# Nanobody design against an endonuclease domain-containing protein from Alphaproteobacteria

Target sequence: MPIRKPHKRARNLRKTMPEAERRLWVRLRNRQLGDFRFRRQHSIGPYIADFACIEAMLVIECDGEQHGFDAFRAHDAKRDAFLESEGWTVLRFWNREIHDNMDGVLETIHDAARKSVLFLRSKPDESGDEN

Starting nanobody, numbered sequentially along the chain like the target: QVKLEESGGGLVQAGGSLRLSCAASERSLSTRNMAWFRQAPGAEREFVAVIRALTGFPYYADSVKGRFTISRDNAKVTVYLQMNNLKREDTAVYFCAVGKTVNSDPFEDEYAYWGQGTQVTVSS

Here is the predicted structure of the unmutated complex.
């Protein structure tokens, strides 16, 4: 499965913050989603997460699509496994999903953040600061 | 033990419609993406459609976009595929699949559980 490129979308990603990522950031920043603090481009080990909420140990990724580059997908699986082994919950949304269903994306993120915080607070001696 | 029960296949004339359904046996799978793949004789299995459980958002292969509609009933952990304007090239065994995670993409290796398949045959 070779490369080609998500052509216009890859180009957008390379120029500035990708369009989907920018749209989502505008809705996550400044604690406006349920008073959770999200950070952009947050480093976790060898990887940089598109967005992270440290309190919830939640990573949000904008999936650049699409027509499935096998090398790209293999990288994502290794990345996801690492993040999960470090205690992070990873949610990945398709760019079309962010564009066409922002409200559903935000509701899903908010619900995941709340659930994760409840779970983390119920665990003795297991906090995200072990990273 | 997870089981996927597919139904709804059959013989239909070109231009006709069929609706496939697939029920998963475990409620714990209600947050997993559910997808349809298909395999024509002598071909590799190919992606048809997926629906994300968490958002309900559908995604389709280009060859079926506009003709097929995927939907789900989260309470029954059941996915449906409404196939309209069927063409001869839609003839295949259709498999339902449940993703390994909430993030499963349209690639076969991201799915952990598979149905046995249901035959769809489109005649001229």
């Amino acid at each position: 499965m070779p490369i080609r490129k998500p052509h216009k979308r890859a180009r957008n990603l390379r120029k500035t913050m990708p369009e989907a990522e920018r749209r989502l950031w505008v809705r996550l920043r400044n604690r406006q989603l349920g008073d959770f603090r999200f950070r952009r481009q947050h480093s976790i080990g060898p990887y940089i997460a598109d967005f992270a909420c440290i309190e919830a140990m939640l990573v949000i990724e904008c999936d650049g699509e699409q027509h499935g580059f096998d090398a790209f997908r293999a990288h994502d699986a290794k990345r996801d496994a690492f993040l999960e082994s470090e205690g992070w919950t990873v949610l990945r949304f398709w760019n079309r999903e962010i564009h066409d269903n922002m409200d559903g994306v935000l509701e899903t993120i908010h619900d995941a953040a709340r659930k994760s915080v409840l779970f983390l607070r119920s665990k003795p001696d297991e906090s995200g600061d072990e990273n | 033990q997870v089981k996927l029960e597919e139904s709804g296949g059959g013989l239909v004339q070109a231009g006709g419609s069929l609706r496939l359904s697939c029920a998963a046996s475990e409620r714990s799978l209600s947050t997993r993406n559910m997808a349809w793949f298909r395999q024509a004789p002598g071909a590799e299995r190919e992606f048809v459609a997926v629906i994300r459980a968490l958002t309900g958002f559908p995604y389709y292969a280009d060859s079926v976009k506009g003709r097929f509609t995927i939907s789900r009933d989260n309470a029954k952990v059941t996915v449906y595929l409404q196939m309209n304007n069927l063409k001869r090239e839609d003839t295949a065994v259709y498999f339902c699949a449940v993703g390994k995670t909430v993030n499963s993409d349209p690639f076969e290796d991201e799915y952990a559980y598979w149905g046995q398949g249901t035959q769809v045959t489109v005649s001229s």

All structures and binding outcomes here are computed predictions, not measurements.

## Design 1: D105N

Applied to the starting nanobody, the CDR3 swap D105N was predicted to favor binding. The aspartate had hydrogen-bonded to target W94 but sat near the like charge of D63. Asparagine kept that bond, added others to D63 and the R73 backbone, and packed against F72. Replacing repulsion with a hydrogen bond probably explained the gain, and this design became the current lead.

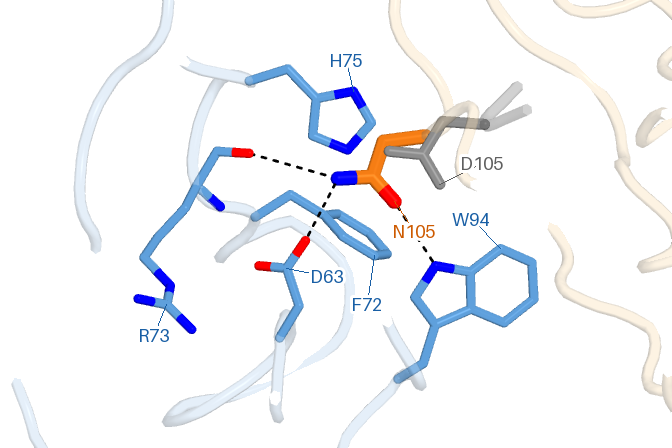
D105N near target D63, F72, R73 and W94, with the old side chain gray, the new one orange and target residues blue. In every panel, a dashed line is a polar contact in that particular model; only those that persist from model to model count as bonds in the text.

## Design 2: R52Y and N105Y

The variant with R52Y in CDR2 and N105Y in CDR3 lost much of its predicted affinity and could not be placed reliably. Binder R52 had formed a salt bridge with target E97, hydrogen-bonded to the R92 backbone and rested against W94. Tyrosine removed that charge and added bulk at 105, but either swap could have been responsible.

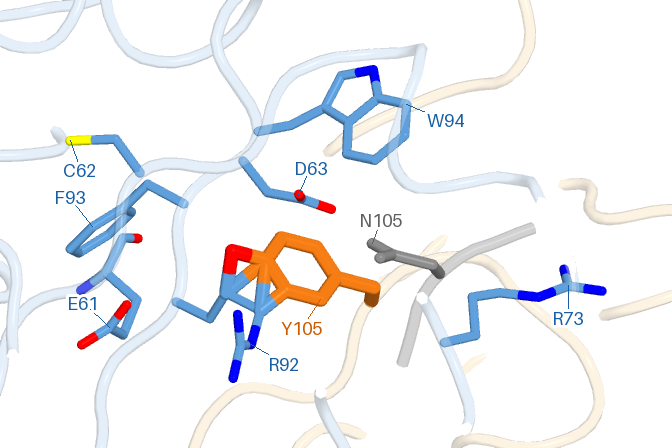
N105Y near target D63, R73 and W94.

## Design 3: F107T and D109I

Computationally, the binder carrying the CDR3 swaps F107T and D109I bound more favorably than the current lead. F107 had packed against target R4 and F72, and D109 had paired with R4. Both new side chains settled against A74, whose methyl group suits nonpolar contact.

Binder Y59 gained a hydrogen bond to target D70, and binder E110 one to the H75 backbone, while N105 lost its bond to W94. The gain may have come from this wider rearrangement, and neither swap could be credited alone. Both joined D105N in the current lead.

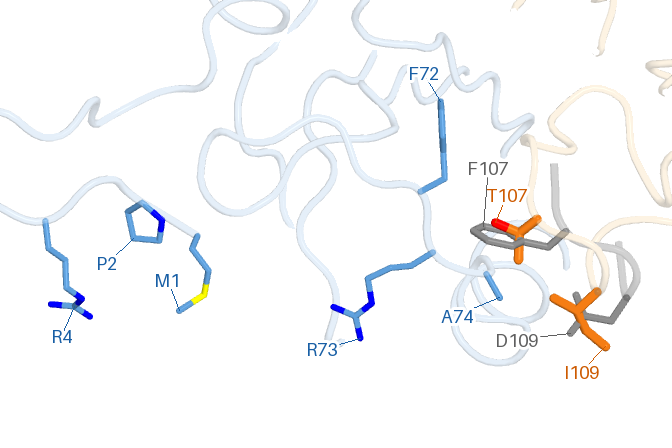
F107T and D109I near target R4, F72 and A74.

## Design 4: F57L and I109L

Applied to the current lead, F57L in CDR2 with I109L in CDR3 strongly disfavored predicted binding, leaving no dependable pose. The F57 ring had lain across target W94, R96, E97, D100 and N101, while I109 touched only A74. Losing the ring seemed the larger disturbance, though the pairing left this unresolved.

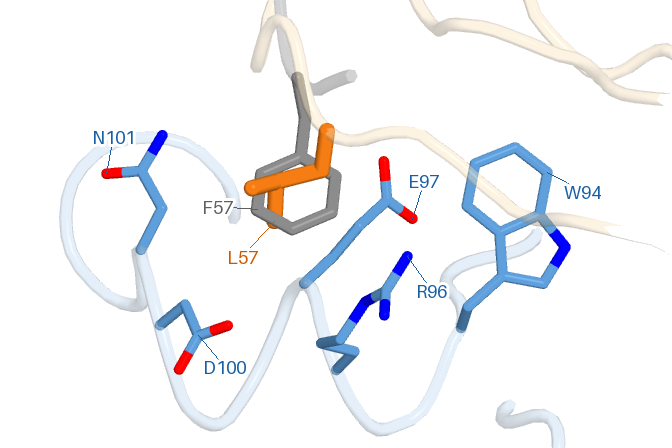
F57L near target W94, R96, E97, D100 and N101.

## Design 5: P106D

The CDR3 variant P106D lost affinity in the model. Proline had packed against target F72, whereas aspartate formed a salt bridge with R73. Binder Y59 and N105 also left F72, and Y59 traded its bond to D70 for one to H67. The new charge pair apparently could not repay the lost packing and, perhaps, the loop's rigidity.

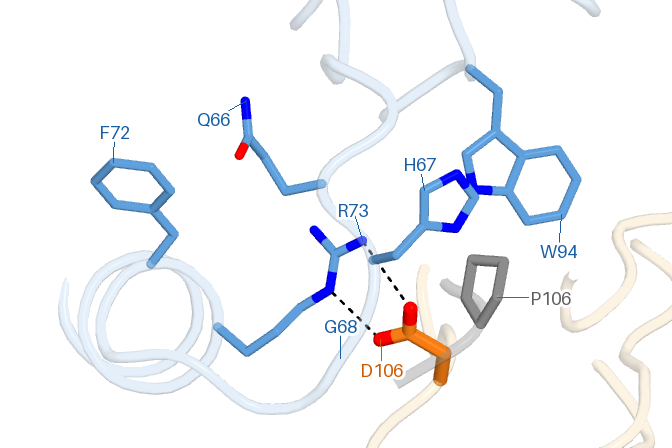
P106D near target F72 and R73.

## Design 6: N33D and L54T

In the calculation, the binder carrying N33D in CDR1 and L54T in CDR2 bound less favorably than the current lead. N33 had only grazed target W94, and aspartate found no lasting partner. Threonine at 54 still met target T108. Despite some gains in CDR3, the hydrogen bonds from binder Y59 to D70 and from N103 to the V90 backbone disappeared. The cost could not be assigned to one swap.

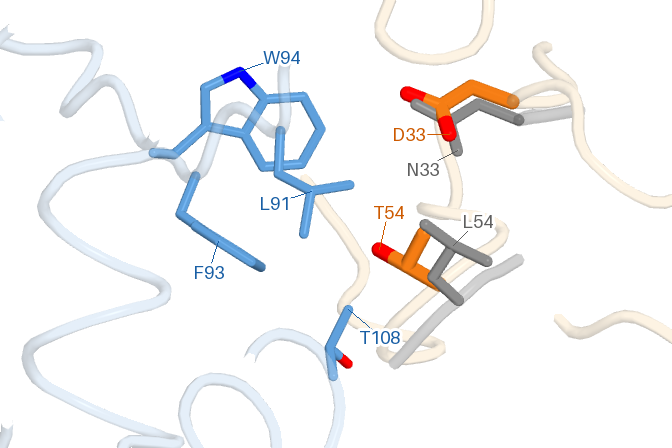
L54T and N33D near target W94 and T108.

## Design 7: N103S and N105G

Together, the CDR3 swaps N103S and N105G were predicted to disfavor binding heavily, and no trustworthy complex emerged. N103 had hydrogen-bonded to the backbone of target V90 and R92 and packed against L91. In the current lead, N105 touched F72 and bonded to H75 and the R73 backbone. Removing both amides probably stripped the loop of its polar anchors.

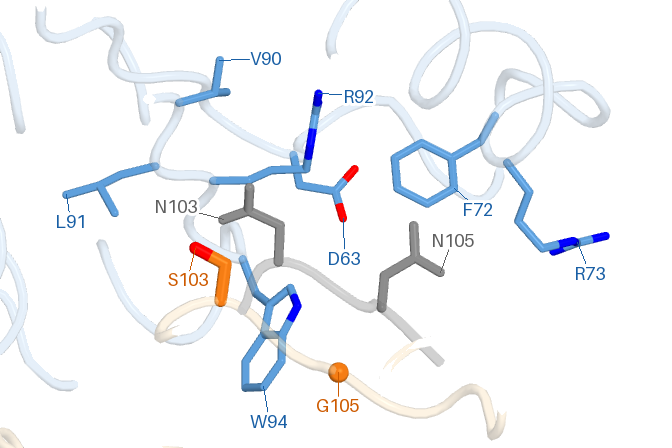
N103S and N105G near target F72, R73, V90 and R92.

## Design 8: N103T

The N103T variant lost a great deal of predicted affinity, and its placement was uncertain. This isolated position 103. An asparagine amide can both donate and accept hydrogen bonds along an exposed strand, as at target V90 and R92. Threonine's shorter, branched side chain probably could not reproduce that geometry.

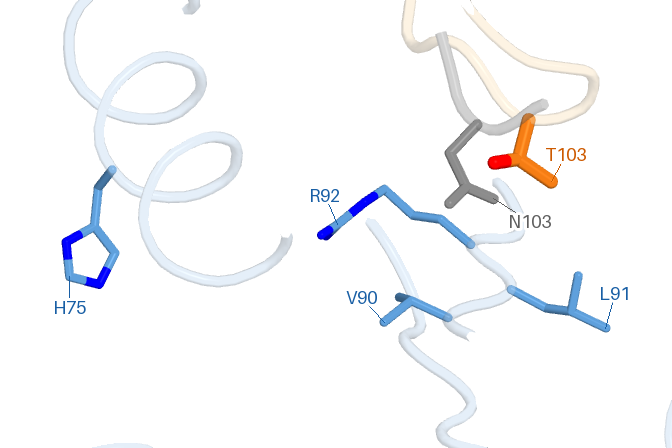
N103T near target V90, L91 and R92.

## Design 9: L54V

Computationally, the binder carrying L54V in CDR2 bound unfavorably compared with the current lead. Both leucine and valine packed against T108 on a target helix, so the contacts did not explain the loss. Valine, like the threonine in design 6, is shorter and branches nearer the backbone, which may have made for a poorer fit.

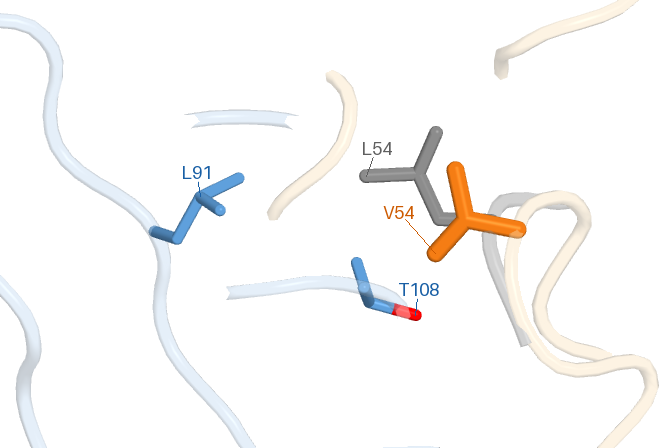
L54V near target L91 and T108.

## Design 10: Y59D and I109W

Applied to the current lead, Y59D in CDR2 with I109W in CDR3 sharply disfavored modelled binding. Y59 had hydrogen-bonded to target D70 and packed against F72, W94 and R96. Aspartate kept the W94 contact and formed a salt bridge with R96, while the tryptophan at 109 only brushed R73 and A74. The binder shifted, and its N105 and P106 came off F72, suggesting that the swaps had loosened the hold on that target loop.

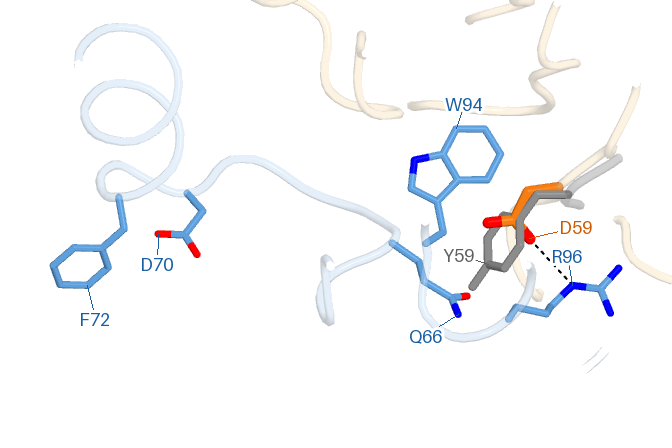
Y59D near target D70, F72, W94 and R96.

## Design 11: Y59R

The Y59R variant suffered a large loss of predicted affinity. Of the tyrosine's target partners, arginine retained only W94. Binder N105 and P106 again lost F72, and gaining an N105 bond to W94 and a salt bridge from binder E110 to target R73 did not compensate. The tyrosine ring may have helped hold F72 against CDR3.

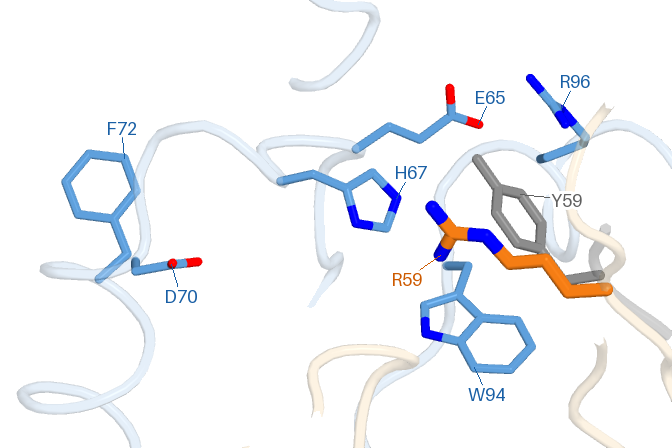
Y59R near target D70, F72, W94 and R96.

## Design 12: Y59D

In the model, the binder carrying Y59D alone bound far less favorably than the current lead, so design 10 had not needed I109W to fall behind. The salt bridge with target R96 formed again, but position 59 lost D70 and F72, and CDR3 lost hydrogen bonds to the R73 and H75 backbone. With both charges disfavored, tyrosine's combination of ring and hydroxyl appeared to be what mattered.

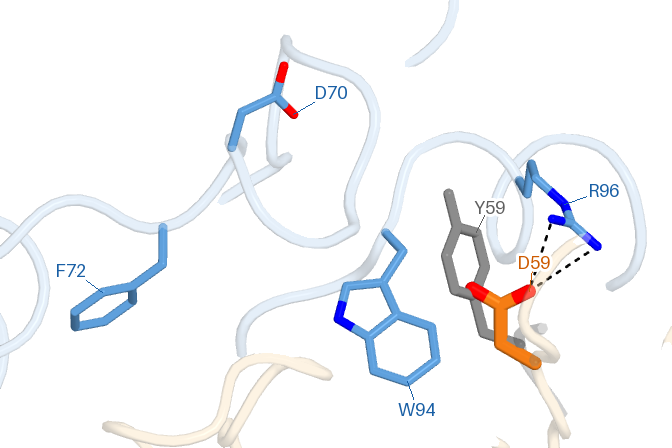
Y59D near target D70, F72, W94 and R96.

## Design 13: R52K and N103T

Applied to the current lead, R52K with N103T was predicted to disfavor binding severely, with no credible pose. Lysine keeps the positive charge but lacks the flat, multi-donor group with which arginine could engage target E97, W94 and the R92 backbone. However, N103T alone had already caused a large loss, so lysine's own effect remained unknown.

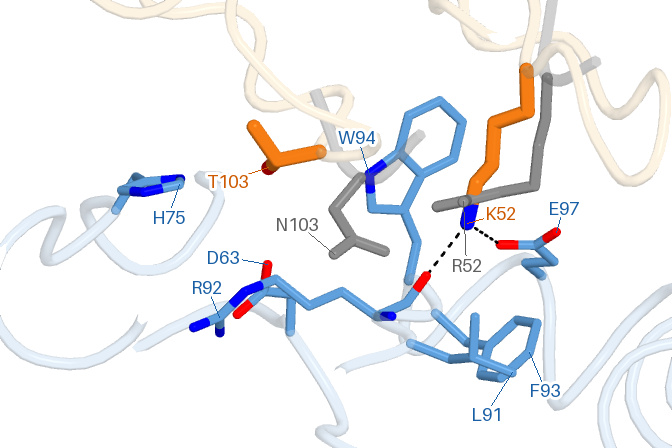
R52K and N103T near target R92, W94 and E97.

## Design 14: N103Q and N105D

The variant with N103Q and N105D lost much of its computed affinity and had no well-defined placement. Glutamine lengthened the amide's reach, possibly overshooting the target V90 and R92 backbone, while aspartate restored the negative charge near target D63. The starting nanobody had docked with D105, which cast suspicion on N103Q without isolating it.

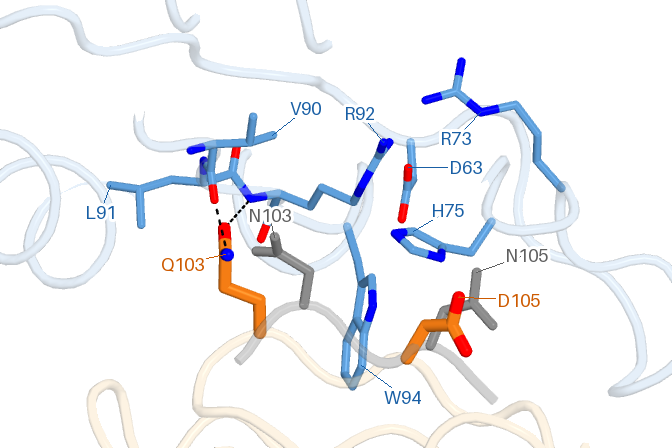
N103Q and N105D near target D63, V90 and R92.

## Design 15: T55K and Y59E

Computationally, the binder carrying the CDR2 swaps T55K and Y59E bound much less favorably than the current lead, and its position could not be resolved. T55 had packed against target F93 and E97 and hydrogen-bonded to E97. Lysine may have been too long for that spot, but losing Y59 had been costly before and could have sufficed here.

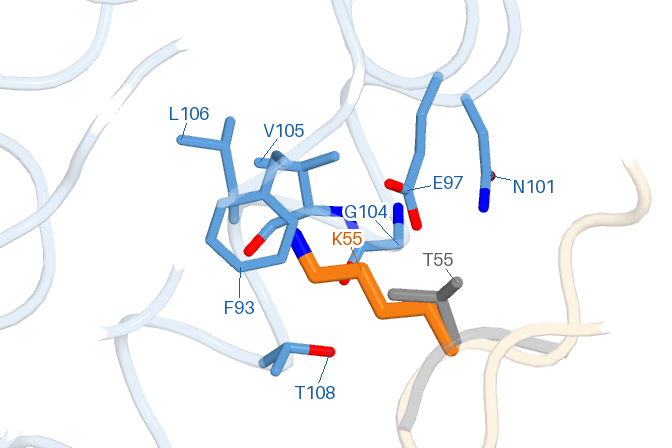
T55K near target F93, E97 and N101, with the variant laid onto the earlier design's pose.

## Design 16: T55S

Applied to the current lead, T55S strongly disfavored predicted binding. Serine kept the hydroxyl yet held no stable contact with the target. The binder moved, its L54 left target T108, and its Y59 lost the bond to D70. Threonine's methyl group probably supplied packing near F93 and helped aim the hydroxyl at E97.

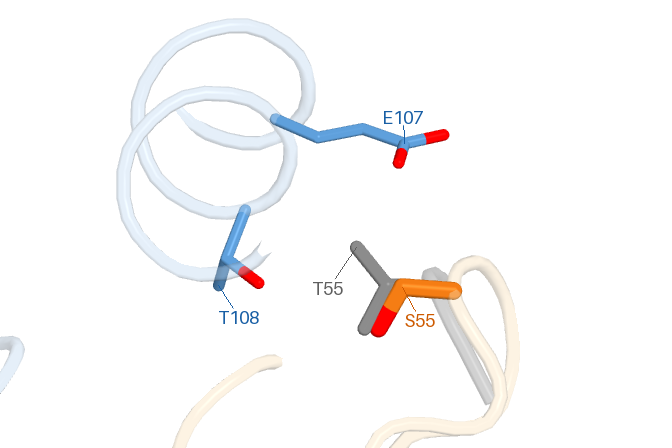
T55S near target E107 and T108, with the old binder laid onto the new pose.

## Design 17: F57I

The F57I variant lost a large share of its predicted affinity, and the model found no convincing arrangement. With leucine in design 4, this suggested that hydrophobicity alone was insufficient. A flat ring probably covered target W94 and the adjoining R96 to N101 stretch better than a branched aliphatic chain could.

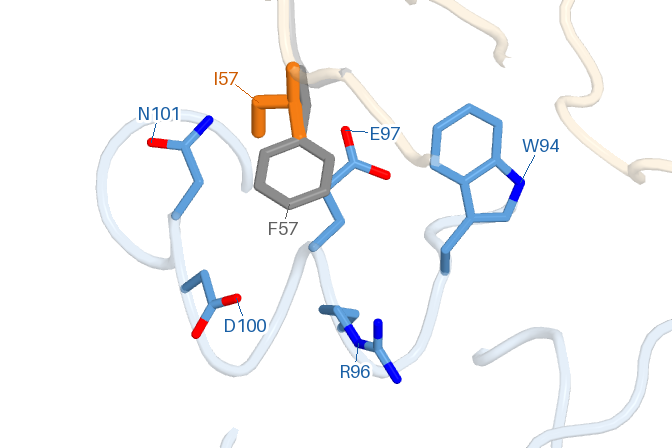
F57I near target W94, R96, E97, D100 and N101, with the variant laid onto the earlier design's pose.

## What the target wants from a binder

The best design overall was design 3, carrying D105N, F107T and D109I. It was predicted to bind better than the starting nanobody, with moderate confidence in its interface.

Final sequence: QVKLEESGGGLVQAGGSLRLSCAASERSLSTRNMAWFRQAPGAEREFVAVIRALTGFPYYADSVKGRFTISRDNAKVTVYLQMNNLKREDTAVYFCAVGKTVNSNPTEIEYAYWGQGTQVTVSS

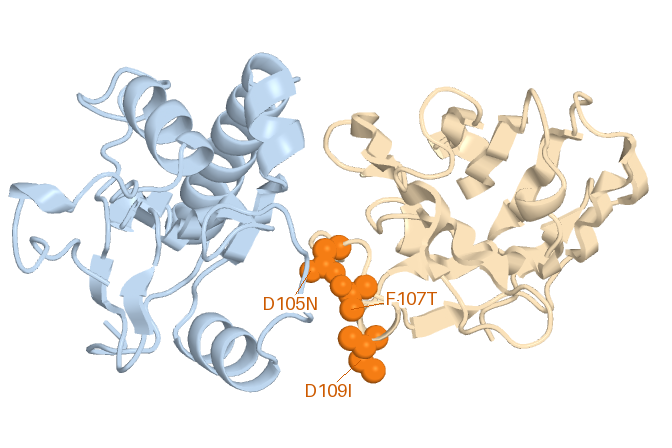
The final complex, with the target pale blue, the binder pale orange and side chains that differ from the start as orange spheres.

In CDR2, the predictions favored aromatic rings around target W94: phenylalanine at 57, and tyrosine at 59, which also reached D70 and F72. They preferred threonine at 55 against F93 and E97, and leucine at 54 against T108. Binder R52 paired with E97, although it was never changed alone.

In CDR3, they favored asparagine at 103 for the target's V90 to R92 strand, neutral asparagine at 105 near D63, and proline at 106 against F72. Uncharged T107 and I109 were favored as a pair beside A74, with binder E110 engaging H75.

The predictions argued against charges at 59, an acid at 105 or 106, and trading existing packing for a new salt bridge. Even the conservative swaps L54V, T55S, F57I and N103T were disfavored, suggesting that this surface selected for side-chain shape as much as for chemical class.